A tryptophan in a loop of the target, a DUF3892 domain-containing protein from Bacilli, lies where CDR1 and CDR3 of a designed nanobody meet. A second tryptophan, on a helix, faces CDR1 and CDR2, and together they mark out a largely hydrophobic site with a charged rim.

The target sequence is: MIYATGISFKKDDVQNLESIVQIKLESDDNESWKISEEKINGWYKKEDIHRWLTANMEKGFKIKVKLMPYSELIPVKNNEVKYVRAAADNTDKNNLLKLKTYYEK

The starting nanobody sequence is: QLQLVESGGGLVQAGGSMRLSCAASGTDEGPLAGWHRQAPGKQRELVAKIIFDTTTYDDSVKGRFTISRDNTKNTVYLQMNSLKVEDTAVYYCAVDVAIGGGKSYWGQGTQVTVSS

Computed backbone of the complex, before any changes:
């Protein structure tokens, strides 16, 4: 499984789903999306995650938020802004925004 | 069926440049791709990888080599500049694909020989 474990924002930017810059991803030992010992671990731009989820979700590519209830990330678009959100999240809170927050330098 | 076609290897003088290509036939490209190399008598080592659009390089090639991809052609490239004799190896392309929920594939390798 690939887990989202952190999010980043530009310093002094409004903090919402659309303003996330990067998401920290960590693969566990059972994840098949890897090449040898090289796996999806590190910080990736939200737009790149959006694009690859859009292309591969129907083929079994999944990312879960590492916070109960471990909802999948889904690609979303609003007014040409491409981003991601936790699925099965209601309108009041999104678990992706509850991950550890980091700041772009 | 998925096929990987590596090209661009050969003989080059030290200080020269060479571009390797790895074309995947099919629409099942995954987010990971990389180049590895194996010199005679040595273990295969990672040279460069790309995950989504994020690139990572072995310290021995940083600033000289560039991995890239063209998603419209399902092709991964390795641009090699300022080549050294130590870069002589068989270079292998590796990609993941979405068949069965992710599976890695390796090319058969292409020889790169750098002469002094």
């Amino acid at each position: 499984m690939i887990y989202a474990t952190g999010i980043s924002f530009k310093k002094d930017d409004v903090q919402n789903l659309e303003s996330i810059v990067q998401i920290k991803l960590e693969s566990d030992d059972n994840e098949s999306w890897k090449i040898s010992e090289e796996k999806i671990n590190g910080w990736y731009k939200k737009e790149d995650i959006h694009r690859w989820l859009t292309a591969n979700m129907e083929k079994g590519f999944k990312i879960k938020v590492k916070l109960m209830p471990y909802s999948e990330l889904i690609p979303v678009k609003n007014n040409e802004v491409k981003y991601v959100r936790a699925a099965a999240d209601n309108t009041d809170k999104n678990n992706l925004l509850k991950l550890k927050t980091y700041y772009e330098k | 069926q998925l096929q990987l076609v590596e090209s661009g290897g050969g003989l080059v003088q030290a200080g020269g440049s060479m571009r390797l290509s790895c074309a995947a036939s099919g629409t099942d490209e995954g987010p990971l791709a990389g180049w590895h190399r194996q010199a005679p008598g040595k273990q295969r080592e990672l040279v460069a990888k790309i995950i989504f659009d994020t690139t990572t390089y072995d310290d021995s090639v940083k600033g000289r080599f560039t991995i890239s991809r063209d998603n419209t052609k399902n092709t991964v490239y390795l641009q090699m500049n300022s080549l050294k004799v130590e870069d002589t190896a068989v270079y292998y392309c590796a990609v993941d694909v979405a068949i069965g929920g992710g599976k890695s594939y390796w090319g058969q390798g292409t020889q790169v020989t750098v002469s002094s």

Residues are numbered sequentially along each chain, without an antibody numbering scheme, which makes the target's loop tryptophan W33 and its helical tryptophan W52. All structures here are computed models, and the binding outcomes drawn from them are predictions rather than measurements. Each variant is made from and compared with the current lead, initially the starting nanobody, and every replacement is in the binder.

The first variant combines V to N at position 95 with V to I at position 97. These CDR3 valines only graze target I35 and W33, respectively. The pair is predicted to be strongly deleterious, and no reliable bound arrangement emerges. Such marginal contacts hardly explain the result, although a polar asparagine might unsettle the base of the loop.

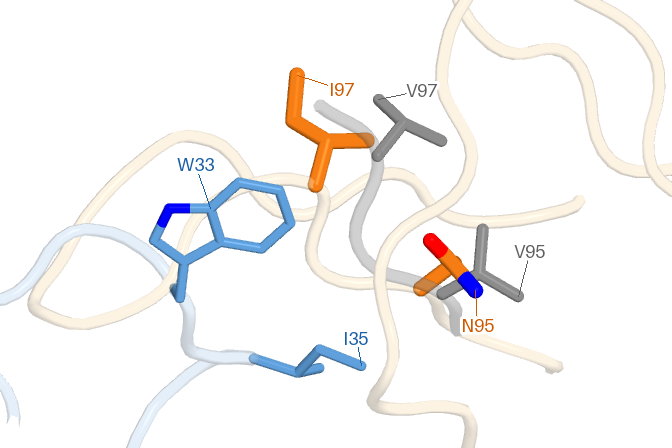
V to N at position 95 and V to I at position 97 are overlaid on the earlier pose, with old side chains gray, new ones orange, and target W33 and I35 blue. Only one of the repeated predictions is pictured each time, with dashes for its possible hydrogen bonds; only those that persist from model to model count as bonds in the text.

In CDR1, G to F at position 30 accompanies G to F at position 34. The first glycine lightly touches target W33 and W52, and the second target I35. The prediction is strongly deleterious, with no dependable model of the complex. There may be no room for the rings, or the backbone may need glycine's conformational freedom.

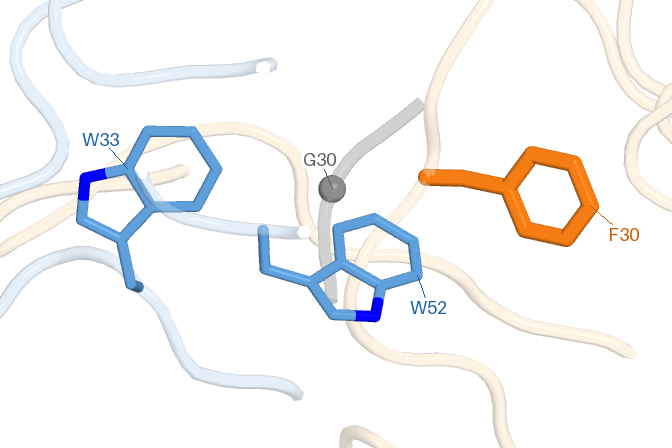
G to F at position 30 is superimposed on the earlier pose beside target W33 and W52.

Another variant pairs L to M at position 32 with G to R at position 101. The CDR1 leucine rests against target W33, K34, I35, K39 and I40, while the CDR3 glycine's backbone hydrogen-bonds to target S32 and W33. Together the replacements are predicted to be deleterious. The binder cannot be placed with confidence, so looser packing by methionine and crowding by arginine both remain conjectures.

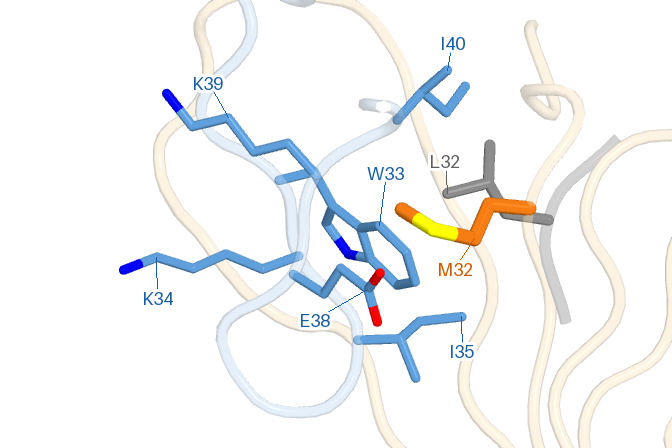
L to M at position 32 is shown among target W33, K34, I35, E38, K39 and I40.

L to I at position 32, F to L at position 52 and D to E at position 96 are made together. Binder L32 packs along the target loop, F52 in CDR2 sits among target L25, I40, Y44, W52 and F61, and D96 in CDR3 meets target W33. A strongly deleterious effect is predicted, and no credible binding geometry is found. Each replacement preserves chemical class, which suggests that shape or size matters at one or more of these positions.

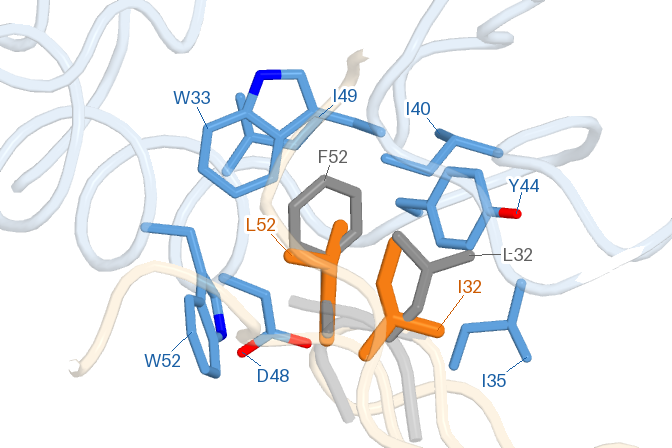
F to L at position 52 and L to I at position 32 are laid onto the earlier pose, near target residues including W33, I40, Y44 and W52.

K to S at position 49 is coupled with G to A at position 100. The CDR2 lysine packs against target E38 and forms a salt bridge with it, whereas the CDR3 glycine has no lasting target contact. This variant is predicted to be beneficial and becomes the current lead. Binder S49 still lies against E38, now with a hydrogen bond. The hydroxyl may be an adequate partner for the carboxylate, and alanine may stiffen CDR3, but their contributions cannot be separated.

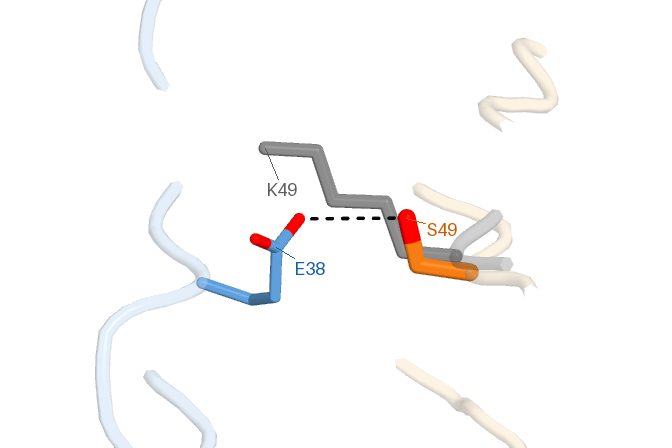
K to S at position 49 is shown opposite target E38.

L to W at position 32 alters a side chain that, in this lead, contacts target K34, I35, K39 and I40. On its own, the replacement is predicted to be strongly deleterious and leaves no trustworthy pose. The space along the target loop probably accommodates leucine but not a broad, rigid indole.

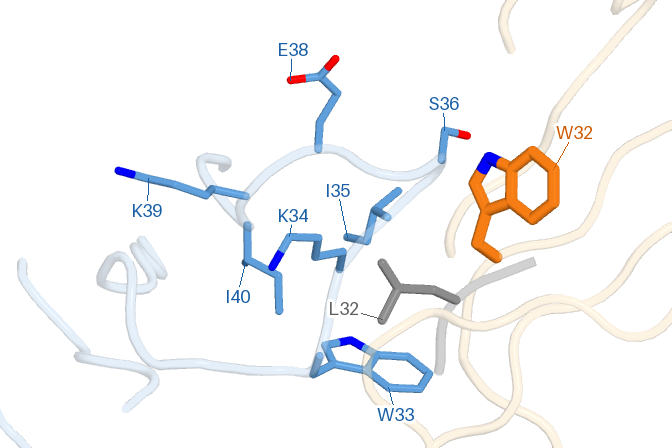
L to W at position 32 appears beside target loop residues including W33, I35, K39 and I40.

I to V at position 51 shortens a CDR2 residue that lies against target I40 and Y44. The predicted effect is strongly deleterious. Valine keeps both partners, so the contacts do not explain the loss, though one fewer carbon could leave the hydrophobic packing less complete.

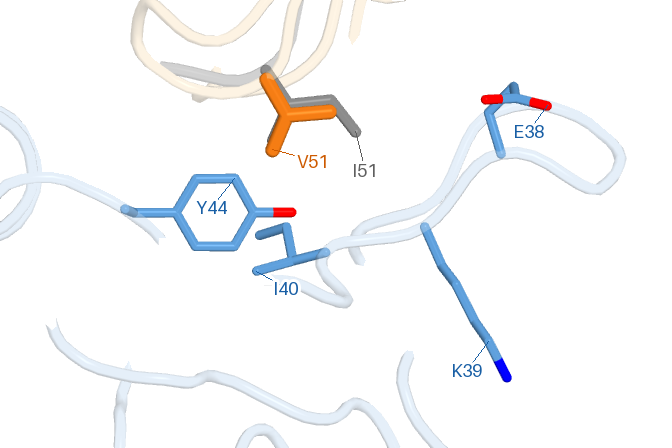
I to V at position 51 is drawn with target E38, K39, I40 and Y44.

V to A at position 97 trims a CDR3 side chain with no persistent target contact in the current lead. It is predicted to be neutral and is not carried forward. Alanine only brushes target W33, consistent with a position that contributes little directly to the interface.

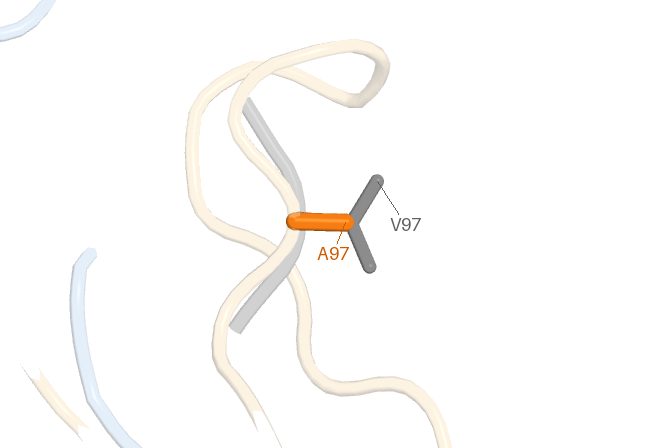
V to A at position 97 is shown with no target residue near enough to draw.

D to E at position 53 lengthens a CDR2 residue that forms a salt bridge with target R51 while resting against the like-charged target D48. The replacement is predicted to be beneficial, and the variant takes over as the current lead. Glutamate retains these contacts, including the nearby negative charge, and adds a hydrogen bond to target W52. Its extra methylene probably lets the carboxylate reach the tryptophan without giving up the arginine.

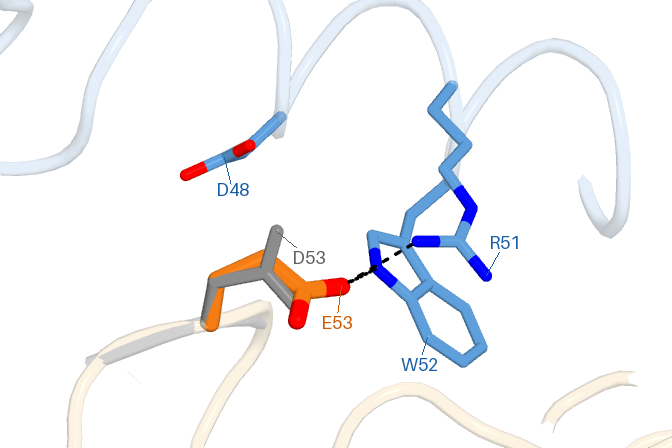
D to E at position 53 is shown with target D48, R51 and W52.

D to V at position 96 is combined with V to A at position 97. The aspartate makes only glancing contact with target W33, K34 and I35, and binder V97 has no steady partner. The combination is predicted to be neutral, leaving the lead unchanged. Binder V96 packs against all three residues, while binder L32 gains target W33 and binder I51 gains target K39. Additional contact thus need not improve a prediction.

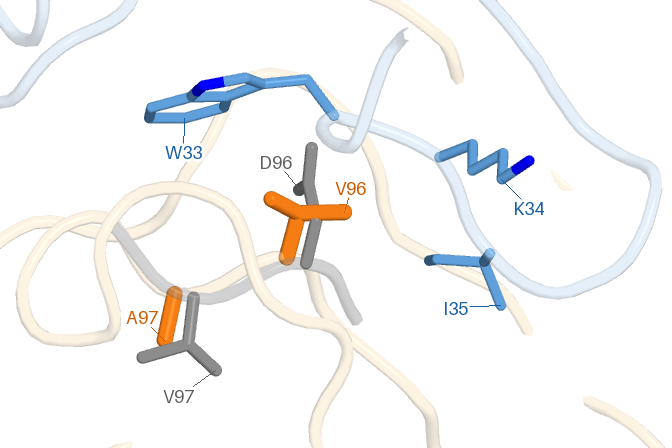
D to V at position 96 and V to A at position 97 appear beside target W33, K34 and I35.

E to D at position 29 comes with G to R at position 102. Both original residues are peripheral, the CDR1 glutamate skimming target W52 and N56 and the CDR3 glycine target S32, W33 and K34. Here the prediction is deleterious. Binder D29 keeps the faint contacts, and R102 packs against target S32 and W33 and hydrogen-bonds to the backbone of target K59. Binder L32 and D96 also gain contacts with the target loop, but G101 loses its backbone hydrogen bonds to target S32 and W33. That loss may outweigh the gains.

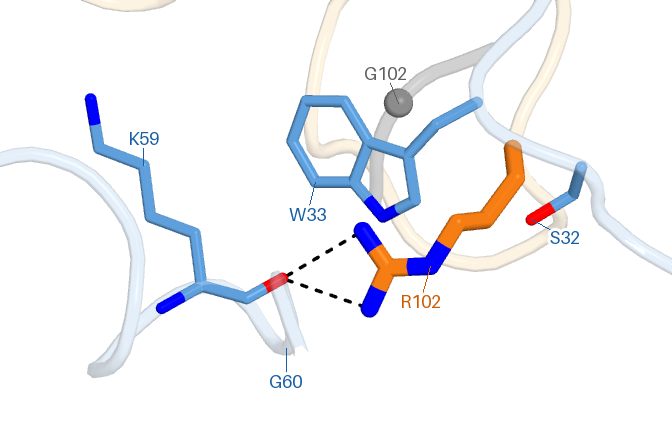
G to R at position 102 is shown near target S32, W33, K59 and G60, with the old binder laid onto the new pose.

L to V at position 32 is paired with F to Y at position 52. The leucine lines the target loop around I35 and I40, and the phenylalanine occupies the hydrophobic cluster that includes target Y44, W52 and F61. The variant is predicted to be strongly deleterious, and its placement is uncertain. Valine may fall short of the loop, or tyrosine may bury a hydroxyl without a partner.

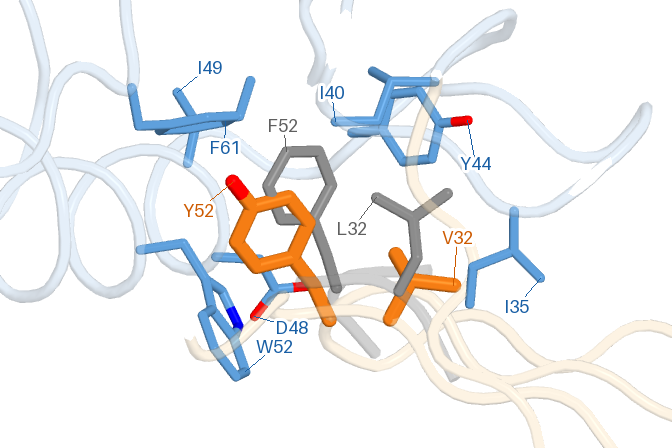
F to Y at position 52 and L to V at position 32 are overlaid on the earlier pose, near target residues including I35, I40, Y44, W52 and F61.

D to I at position 28, F to I at position 52 and A to S at position 98 span all three CDRs. Binder D28 forms a salt bridge with target K59, F52 fills the hydrophobic cluster, and A98 contacts target W33 and K59. The predicted outcome is strongly deleterious, with no convincing complex. Removal of the charge, loss of the ring and the added polarity could each contribute.

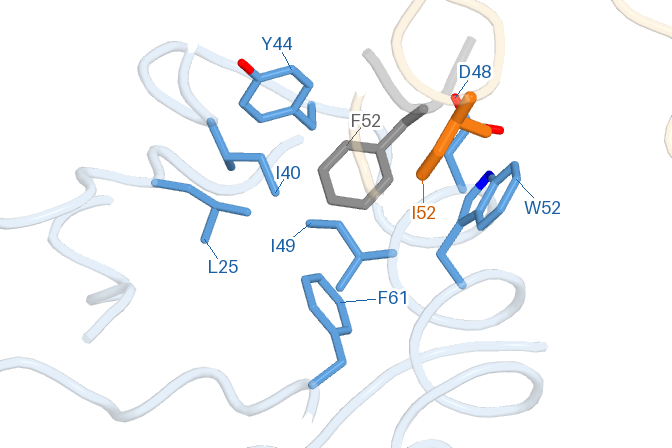
F to I at position 52 is set on the earlier pose among target residues including L25, I40, Y44, W52 and F61.

Within CDR3, D to Y at position 96 joins I to Q at position 99 and G to H at position 102. The aspartate and glycine lightly touch the target loop around W33, while the isoleucine has no stable contact. This set is predicted to be strongly deleterious. Binder Y96 packs against target S32, W33 and I35 and hydrogen-bonds to the S32 backbone, whereas Q99 and H102 find no steady partners. Although binder L32, I51 and F52 gain contacts, G101 loses its backbone hydrogen bonds and framework W106 leaves target I35. The added bulk plausibly shifts CDR3 out of register with the target loop.

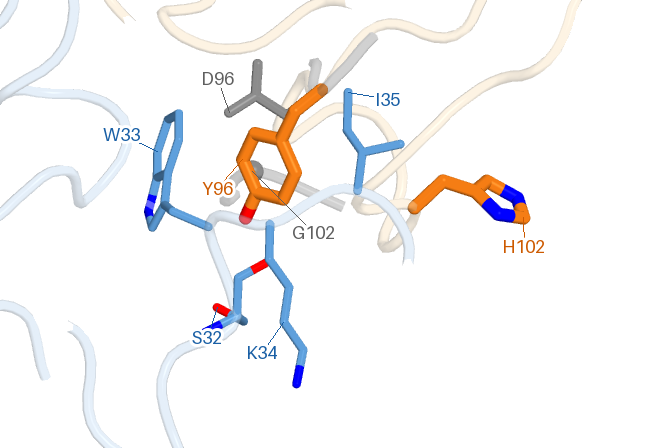
D to Y at position 96 and G to H at position 102 are drawn with target S32, W33, K34 and I35.

E to L at position 29, S to K at position 49 and D to V at position 96 are introduced together. The glutamate grazes target W52 and N56, the serine hydrogen-bonds to target E38, and the aspartate skims target W33, K34 and I35. Predicted to be beneficial, this variant becomes the current lead. Binder L29 remains peripheral, K49 restores the salt bridge to E38, V96 packs against the residues that aspartate only skimmed, and L32 regains target W33. Better nonpolar packing may help, but V96 also appears in a neutral variant, so no single replacement can take the credit.

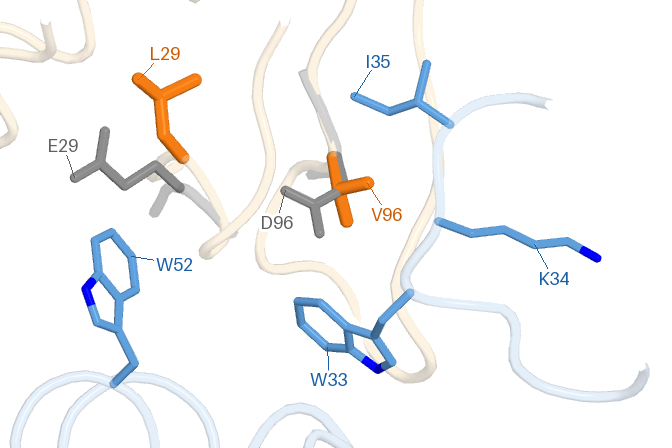
D to V at position 96 and E to L at position 29 are shown with target W33, K34, I35 and W52.

T to L at position 54 changes a CDR2 residue that rests on target Y44. The replacement is predicted to be neutral and is not retained. Leucine meets the same tyrosine, suggesting that extra hydrophobic bulk is tolerated here but adds little.

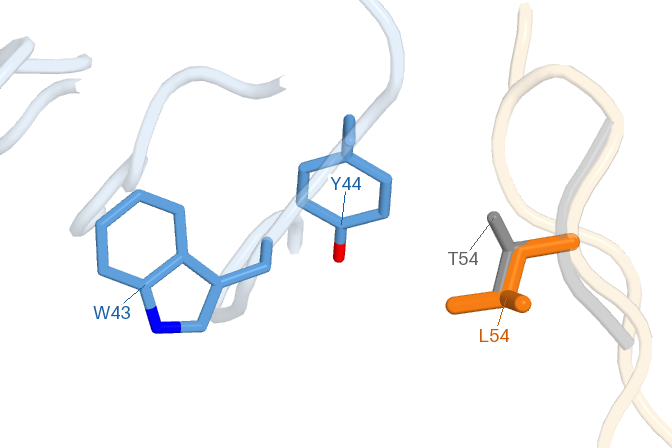
T to L at position 54 appears next to target W43 and Y44.

The best design overall therefore carries L29, E53, V96 and A100, with position 49 back at its original lysine. Relative to the start, these replacements together are predicted to be strongly beneficial, and the interface is modelled with confidence.

Its sequence is: QLQLVESGGGLVQAGGSMRLSCAASGTDLGPLAGWHRQAPGKQRELVAKIIFETTTYDDSVKGRFTISRDNTKNTVYLQMNSLKVEDTAVYYCAVVVAIAGGKSYWGQGTQVTVSS

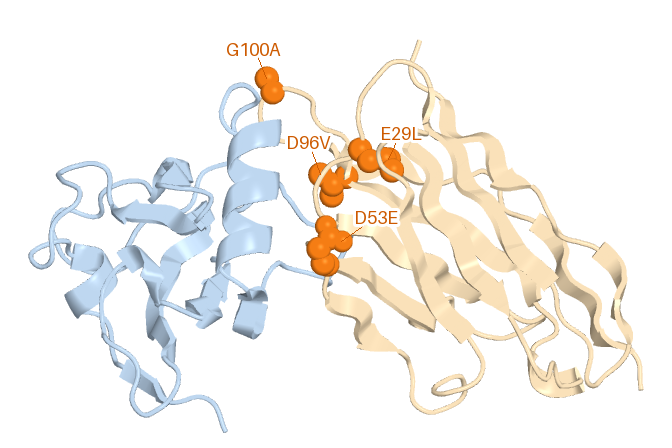
The whole final complex shows the target in pale blue and the binder in pale orange, with side chains that differ from the start as orange spheres.

Against this target, the predictions favor a closely fitted hydrophobic center: binder L32 along the target loop, I51 against target I40 and Y44, and F52 among the target's aromatic and aliphatic side chains. Every variant altering one of these fares worse, although position 52 is never changed alone. At the rim, the preferred design has glutamate at 53 reaching target R51 and W52, aspartate at 28 opposite target K59, and lysine at 49 facing target E38, where serine also appears acceptable. In CDR3, it places compact side chains at 94, 96 and 98 and keeps glycine at 101, whose backbone bonds to target S32, W33 and K59. The predictions discourage tryptophan at 32, shortening at 51, and combinations that put bulky residues in place of the glycines in CDR1 or at 101 and 102, even when those residues make new contacts.